Side-chain variants of a minibinder against a cupin domain-containing protein

The site on this target, a cupin domain-containing protein from Nevskiaceae, poses a mixed chemical problem. Its strands and loops place aliphatic and aromatic side chains among histidines, hydroxyl groups and arginine, so a binder has to cover nonpolar surface while accommodating the polar groups beside it. The binder here is a helical minibinder of 88 residues. All structures and all effects on binding described below are computed predictions, not laboratory measurements.

Target sequence: MDRQQFQTELSRDGFGDAIAGEYAPGRVNPDHTHPFEVRGLVVQGYMAITGDGEVQRCGPGDVFVMHCGQTHREEVGPDGCRYLYGSRTLED

Starting binder sequence: GLSIADKKRILRKALANYGKRFKDLSKKHQKALLKVVADIAKGKSLSDAQKKLTAAGFTLESDSLLEIFIQEVRMLVLQVQGKFKANQ

The two are predicted to dock like this:
């Protein structure tokens, strides 16, 4: 998925404007949750997201999803990871 | 800018995600957190926000979690600001 299509889908689904993020090579984010829905797009590098017994392995062009309250951990590849992401708080 | 009620609402939601309540924090931590929310709403860097919380002695189980917490605060700020614009 390219950046323009990703932003179009975020806007369509109520996730707002994408903002950029970047993680250093080899970073590990331990198990945590978010109090909102997350959708992201890796634009450079690699990140693996492990949660609910599954792994989302994301290189450039891959989309990842984290559900509100879903426990997950993130592991960043040896070249770091640059990504775009948006969030949406579930109402009702 | 965000009202004090909005700032506290954002912080209650973000802190609850880590099993913390705003009212139980020290006054020093409460002031630092409110200032960080205001700074983020003005577009200041998340690195500056993290330095301010660390200087006030506010910590989580790891520096990675503190960074994630600050990112979550920013996303909640953006959601509140987005909803305000959509309702105008």
């Amino acid at each position: 998925m390219d950046r323009q299509q990703f932003q179009t889908e975020l806007s369509r689904d109520g996730f707002g404007d994408a903002i950029a993020g970047e993680y250093a090579p080899g970073r590990v984010n331990p198990d945590h949750t978010h109090p909102f829905e997350v959708r992201g797009l890796v634009v450079q590098g690699y990140m693996a997201i492990t949660g609910d017994g599954e792994v989302q392995r994301c290189g450039p062009g891959d989309v990842f999803v984290m559900h509100c309250g879903q426990t997950h951990r993130e592991e960043v590849g040896p070249d770091g990871c640059r990504y775009l992401y948006g969030s949406r708080t579930l109402e009702d | 800018g965000l009202s004090i009620a909005d700032k506290k609402r954002i912080l209650r939601k973000a802190l609850a995600n880590y099993g913390k309540r705003f009212k139980d924090l020290s006054k020093k931590h409460q002031k630092a957190l409110l200032k960080v929310v205001a700074d983020i709403a003005k577009g200041k860097s998340l690195s500056d926000a993290q330095k301010k919380l660390t200087a006030a002695g506010f910590t989580l189980e790891s520096d990675s979690l503190l960074e994630i917490f600050i990112q979550e605060v920013r996303m909640l700020v953006l959601q509140v600001q987005g909803k305000f614009k959509a309702n105008q």

In the starting model, helix 4 of the binder supplies most of the interface. Its L65, I68, M75, L76 and L78 provide nonpolar contacts, its E67 pairs with target R27, and its Q71, E72, R74 and Q79 form hydrogen bonds. From helix 1, binder K13 and N17 reach the target loop around T33 to P35. This design is the first running best, and each candidate is built on the running best of the moment.

Candidate 1. Two mutations are made to the binder: N to S at position 17 and S to T at position 64. The predicted outcome for binding is an improvement. In helix 1, N17 hydrogen-bonds to target T33 and lies against H34 and P35, whereas the shorter serine only grazes them, and binder K13 also loosens from P35. In helix 4, T64 settles against target N29 and P30, which S64 hardly reaches. The added methyl group may improve the fit, but neither mutation is tested alone. Both are carried forward.

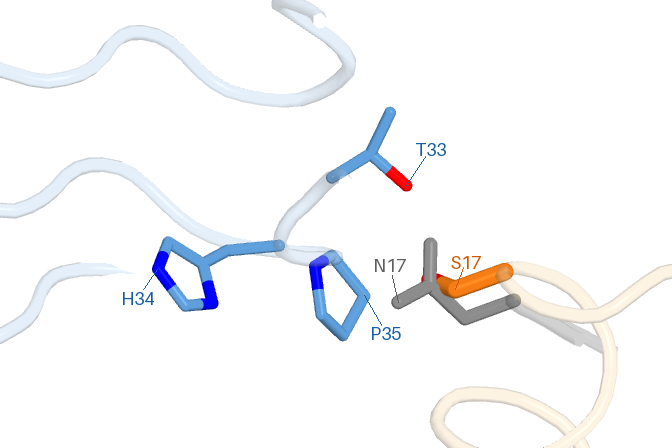
N to S at position 17 beside target T33, H34 and P35, with the old side chain gray, the new one orange and target residues blue. In every panel, a dashed line is a polar contact in that particular model; the discussion ignores those that don't recur across predictions.

Candidate 2. T to I at position 64, with Q to F at position 71, seems to hurt predicted binding severely. I64 keeps the contacts with target N29 and P30. F71, in helix 4, gives up the glutamine's hydrogen bond to target Y23 and leans on H34, F36 and Y85. Binder M75 loses target G86 and S87, and binder L78 loses target I19. The bulky ring may displace the helix, although the isoleucine could share the blame.

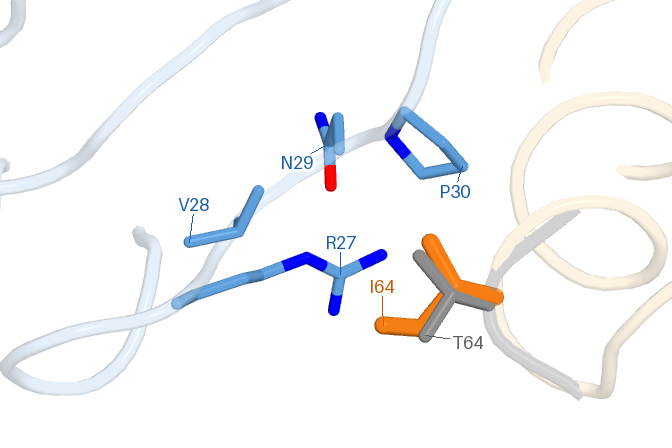
T to I at position 64, with target R27, V28, N29 and P30.

Candidate 3. Versus the running best, the variant with E to D at position 67 is predicted to be much the weaker binder. E67, in helix 4, forms a salt bridge with R27 on a target strand. Aspartate keeps the charge but is one methylene shorter. The variant cannot be placed reliably on the target, so there are no new contacts to show whether reach is the problem.

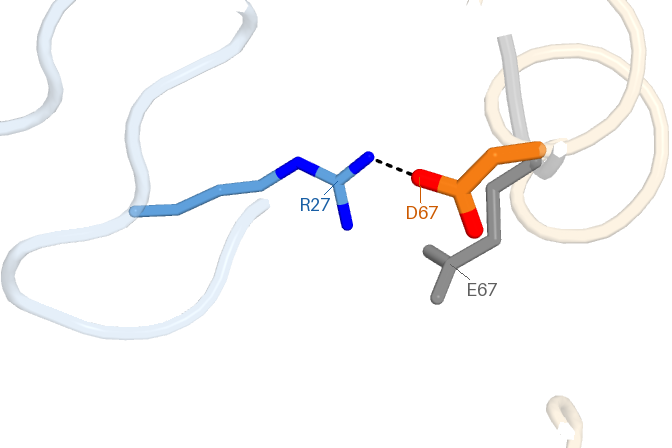
E to D at position 67, with target R27.

Candidate 4. What L to W at position 65 does is sharply reduce predicted binding. L65, in helix 4, rests on P30 in a target loop, a simple nonpolar pairing. With tryptophan, the modelled complex has no trustworthy arrangement. The indole may be too large for the space beside the proline.

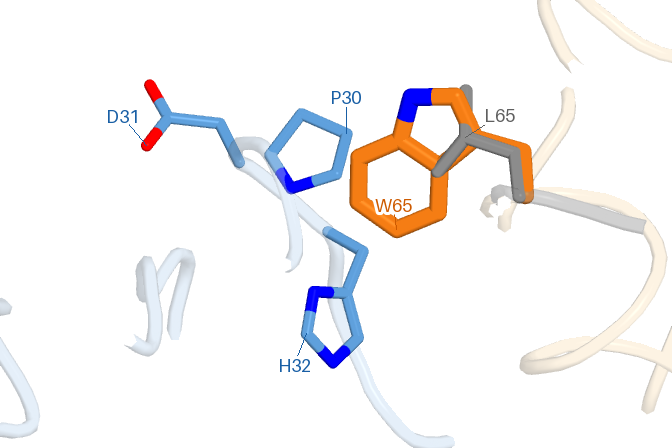
L to W at position 65, overlaid on the earlier design's pose, with target P30, D31 and H32.

Candidate 5. Benchmarked against the running best, the variant with I to Q at position 68 and Q to R at position 71 ranks far lower for predicted binding. Beforehand, binder I68 sits against target N29 and H32, and binder Q71 hydrogen-bonds to target Y23. Afterward, the binder's placement is uncertain. Losing a nonpolar contact and adding a positive charge near target R27 are both plausible costs.

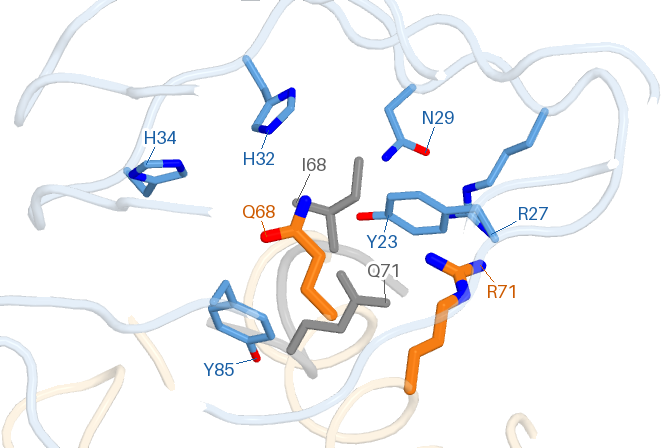
I to Q at position 68 and Q to R at position 71, with target Y23, R27, N29, H32, H34 and Y85.

Candidate 6. Helix 4 receives L to M at position 76 and L to Y at position 78. The computed outcome is a steep decline in binding. M76 still touches target F36 and adds P35, while Y78 stays on target I19. Elsewhere, binder K13 regains target P35, but binder T64 loses target N29 and binder E72 loses its hydrogen bond to target H34. The new side chains may shift the helix at the expense of contacts farther along it.

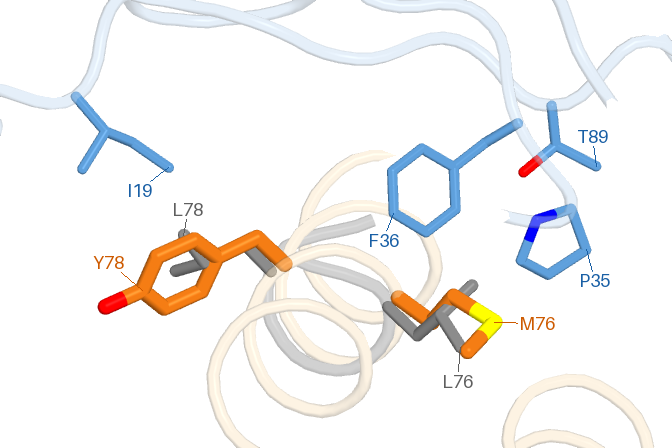
L to M at position 76 and L to Y at position 78, with target I19, P35, F36 and T89.

Candidate 7. I to S at position 68, with M to S at position 75, appears to damage predicted binding badly. In the running best, M75 extends from helix 4 across target I19, F36, Y85, G86 and S87, and I68 covers target N29 and H32. The variant has no dependable binding geometry. Serine is probably too small and polar to replace one or both of these side chains.

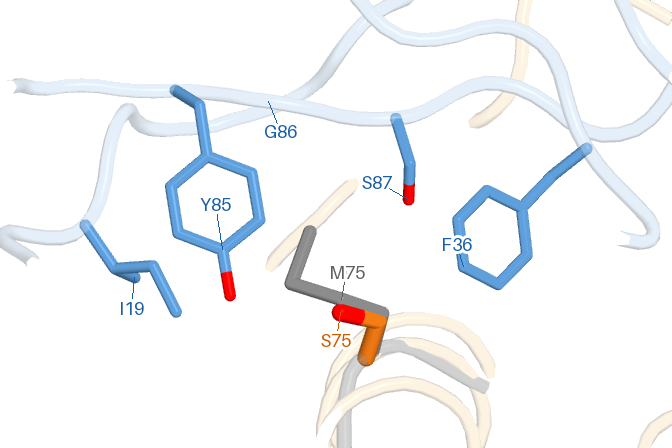
M to S at position 75, overlaid on the earlier design's pose, with target I19, F36, Y85, G86 and S87.

Candidate 8. Compared with the running best, the variant with S to M at position 62 and M to H at position 75 is expected to bind far more weakly. S62 lies in a binder loop without lasting target contact, whereas M75 fills the largely nonpolar patch around target I19, F36 and Y85. No convincing complex emerges. A rigid, polar imidazole may suit that patch poorly, though the mutation at position 62 could also contribute.

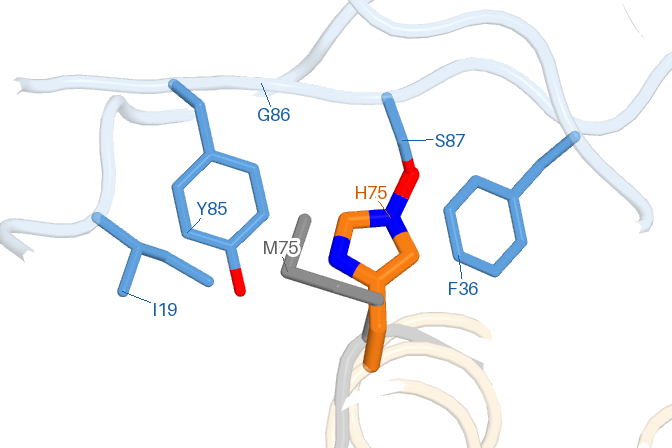
M to H at position 75, with target I19, F36, Y85, G86 and S87.

Candidate 9. In essence, E to P at position 67 greatly reduces modelled binding. Proline removes the carboxylate that pairs with target R27, and it lacks the backbone NH used in helical hydrogen bonding. Either could matter, but the variant's position on the target is too uncertain to tell.

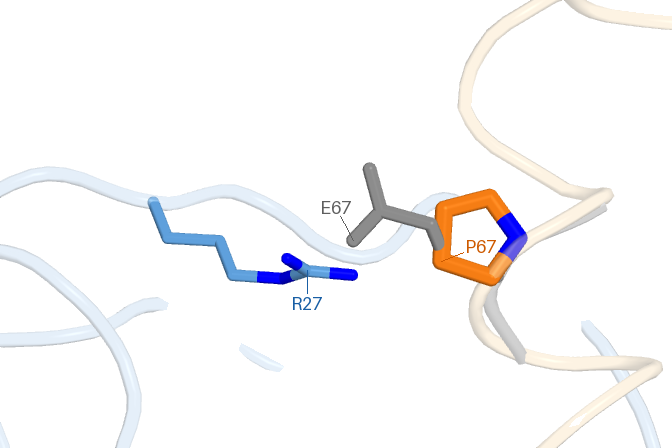
E to P at position 67, overlaid on the earlier design's pose, with target R27.

Candidate 10. Set against the running best, the variant with E to T at position 67 ranks much lower for computed binding. Threonine is short and neutral, so it cannot reproduce the salt bridge to target R27, and its branching is less favorable in a helix. These reasons are inferred, since the bound arrangement is again unresolved.

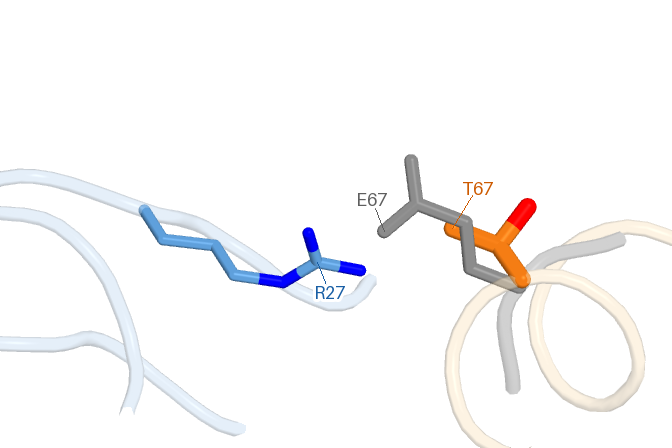
E to T at position 67, with target R27.

Candidate 11. The binder takes E to I at position 67 and L to A at position 78. The predicted result is a large decline in binding. Isoleucine offers target R27 no counter-charge, and alanine has little of the surface that leucine lays on target I19. The candidate finds no reliable seat, and the two possible costs cannot be separated.

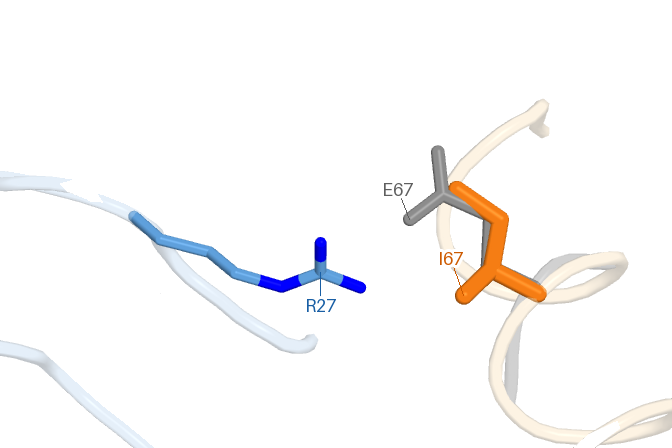
E to I at position 67, overlaid on the earlier design's pose, with target R27.

Candidate 12. K to N at position 13, with L to W at position 65, seems very harmful to predicted binding. K13, in helix 1, only brushes target P35 and T89 in the running best, while L65 rests on target P30. The variant's contacts cannot be assigned with confidence. Tryptophan alone has a similar effect in candidate 4, and the asparagine does not rescue it.

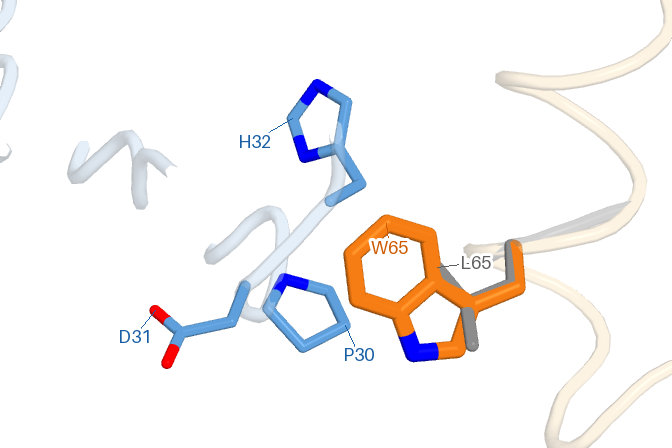
L to W at position 65, superimposed on the earlier design's pose, with target P30, D31 and H32.

Candidate 13. Versus the running best, the variant with E to D at position 67 and F to K at position 84 is predicted to be the stronger binder. D67 keeps the salt bridge to target R27, so the shorter acid can reach it. Binder position 84, in helix 4, makes no persistent target contact with either side chain. Only K84 distinguishes this variant from candidate 3, so it helps in the presence of D67, but the contacts do not explain how. Both mutations are carried forward.

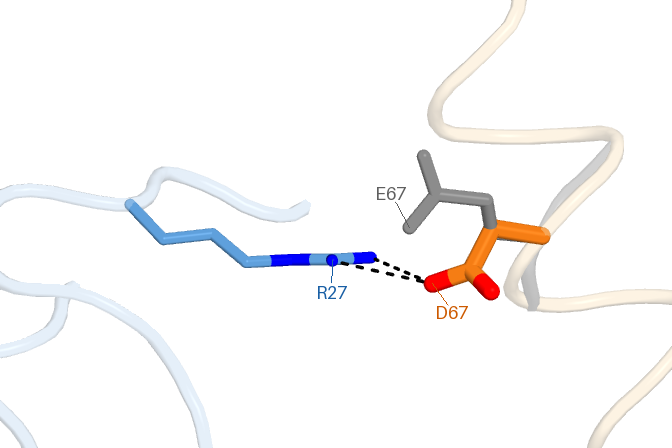
E to D at position 67, shown beside target R27.

Candidate 14. What E to D at position 72 does is boost predicted binding substantially. From helix 4, both acids hydrogen-bond to target H34 and lie against H34 and F36, while binder R74 loses its hydrogen bond to target Y85 in the variant. The contacts alone do not account for the gain. Aspartate may hold its carboxylate at a better distance from the histidine, with less flexibility to give up on binding. This candidate becomes the running best.

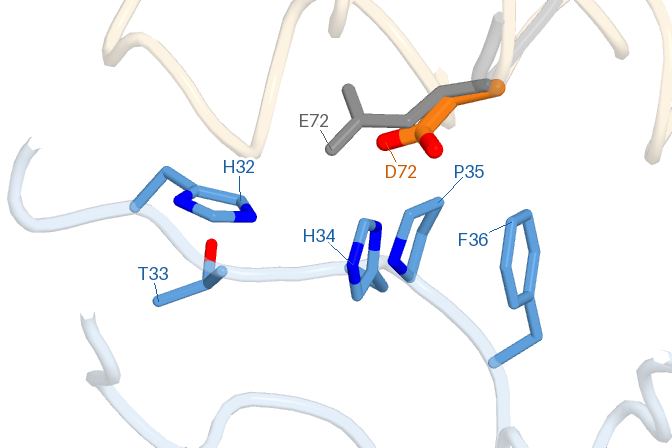
E to D at position 72, with target H32, T33, H34, P35 and F36.

Candidate 15. Benchmarked against the running best, the variant with S to A at position 17 and T to E at position 64 ranks about equally for predicted binding. A17 remains marginal, just skimming target T33. E64 trades target N29 and P30 for contact with R27, and binder Q71 gains a hydrogen bond to target Y83. Gains and losses may cancel, and neither mutation is kept.

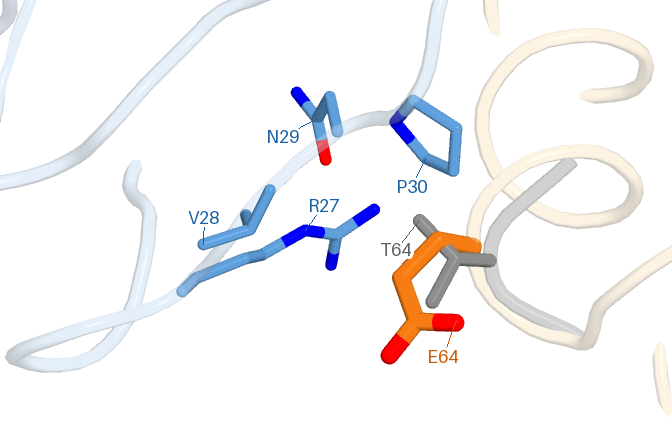
T to E at position 64, with target R27, V28, N29 and P30.

Candidate 16. The mutations are D to L at position 67 and Q to S at position 71. The modelled outcome for binding is a decline. L67 loses the salt bridge to target R27 and finds no steady partner, while S71 hydrogen-bonds to target Y85 instead of Y23. Binder D72 gains contact with target P35, and binder R74 leaves target I19. The lost charge pair is a likely cost, though it is not isolated here.

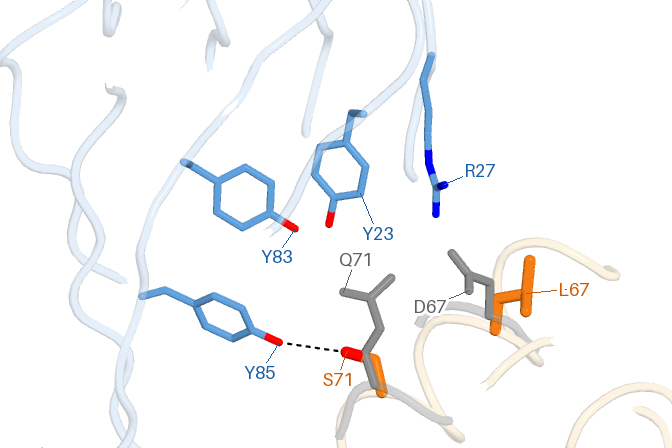
D to L at position 67 and Q to S at position 71, with target Y23, R27, Y83 and Y85.

Candidate 17. D to Q at position 72 seems to hurt computed binding greatly. Glutamine still lies against target H34 and F36, but its hydrogen bond goes to the backbone of target T33 instead of to H34. It is both neutral and as long as glutamate, so the result is consistent with a preference for a short acid beside this histidine.

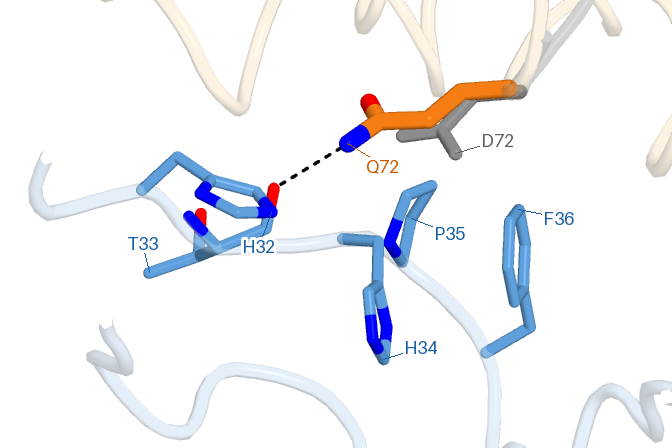
D to Q at position 72, with target H32, T33, H34, P35 and F36.

Candidate 18. Relative to the running best, the variant with L to I at position 65 and I to L at position 70 is predicted to bind about equally well. I65 keeps the contact with target P30, and position 70, also in helix 4, has no stable target contact either way. Binder D72 picks up target P35 as binder T64 loses target P30. Swapping these isomers preserves size and nonpolar character, which probably explains the tolerance. Neither mutation is retained.

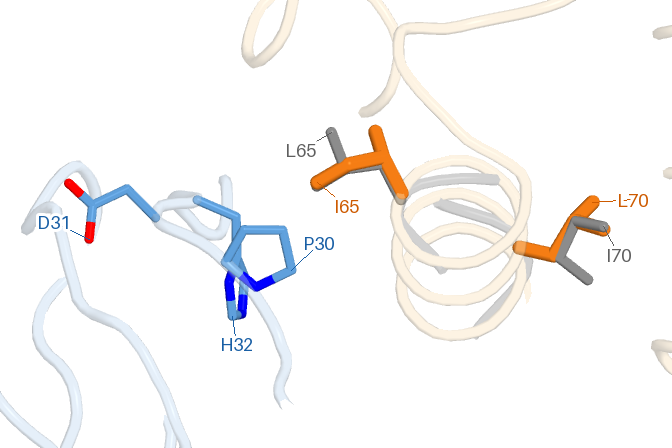
L to I at position 65 and I to L at position 70, with target P30, D31 and H32.

Candidate 19. Together, E to P at position 61 and V to I at position 73 leave predicted binding essentially as it was. Position 61 lies in a binder loop and position 73 in helix 4. Neither engages the target consistently before or after mutation, which fits the neutral result. The running best is unchanged.

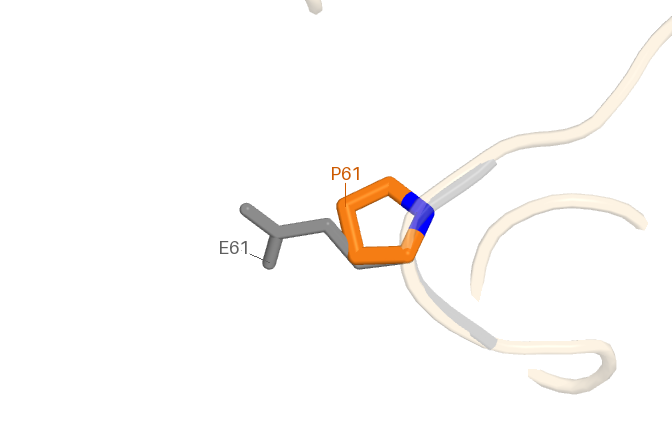
E to P at position 61, with no target residue near enough to be drawn.

The best design overall is candidate 14, which is predicted to bind far better than the starting design. It carries N to S at position 17, S to T at position 64, E to D at positions 67 and 72, and F to K at position 84, and its interface is modelled with confidence.

Final binder sequence: GLSIADKKRILRKALASYGKRFKDLSKKHQKALLKVVADIAKGKSLSDAQKKLTAAGFTLESDTLLDIFIQDVRMLVLQVQGKKKANQ

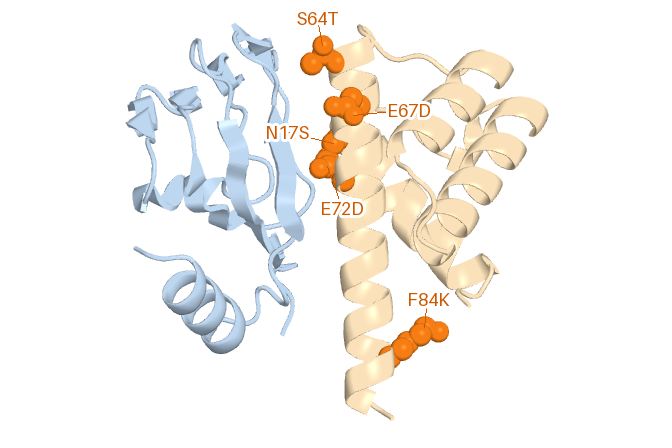
The whole final complex, with the target pale blue, the binder pale orange and the side chains that differ from the start as orange spheres.

For this target, the predictions favor an interface carried by helix 4, with two acids set among moderately sized nonpolar side chains. The clearest preference is for aspartate at binder position 72, facing target H34, where glutamate and glutamine both do far worse. Binder position 67 favors an acid opposite target R27, with aspartate succeeding only alongside binder K84. Glutamines complete the polar contacts, at position 71 with target Y23 and at position 79 with target S87 and T89, although the former is varied only alongside other mutations and the latter not at all.

Among the nonpolar contacts, the predictions favor leucine or isoleucine at binder position 65, on target P30. On the evidence of paired mutations, they also favor keeping binder I68 against target N29 and H32, binder M75 across the patch around target I19, F36 and Y85, and binder L76 and L78 on target F36 and I19 respectively. Binder positions 17, 61, 64, 70 and 73 allow some variation. The predictions argue against a neutral residue at 67 or 72 and against tryptophan at 65, and, less certainly, against polar residues at 68 or 75 and bulky replacements at 71 or 78.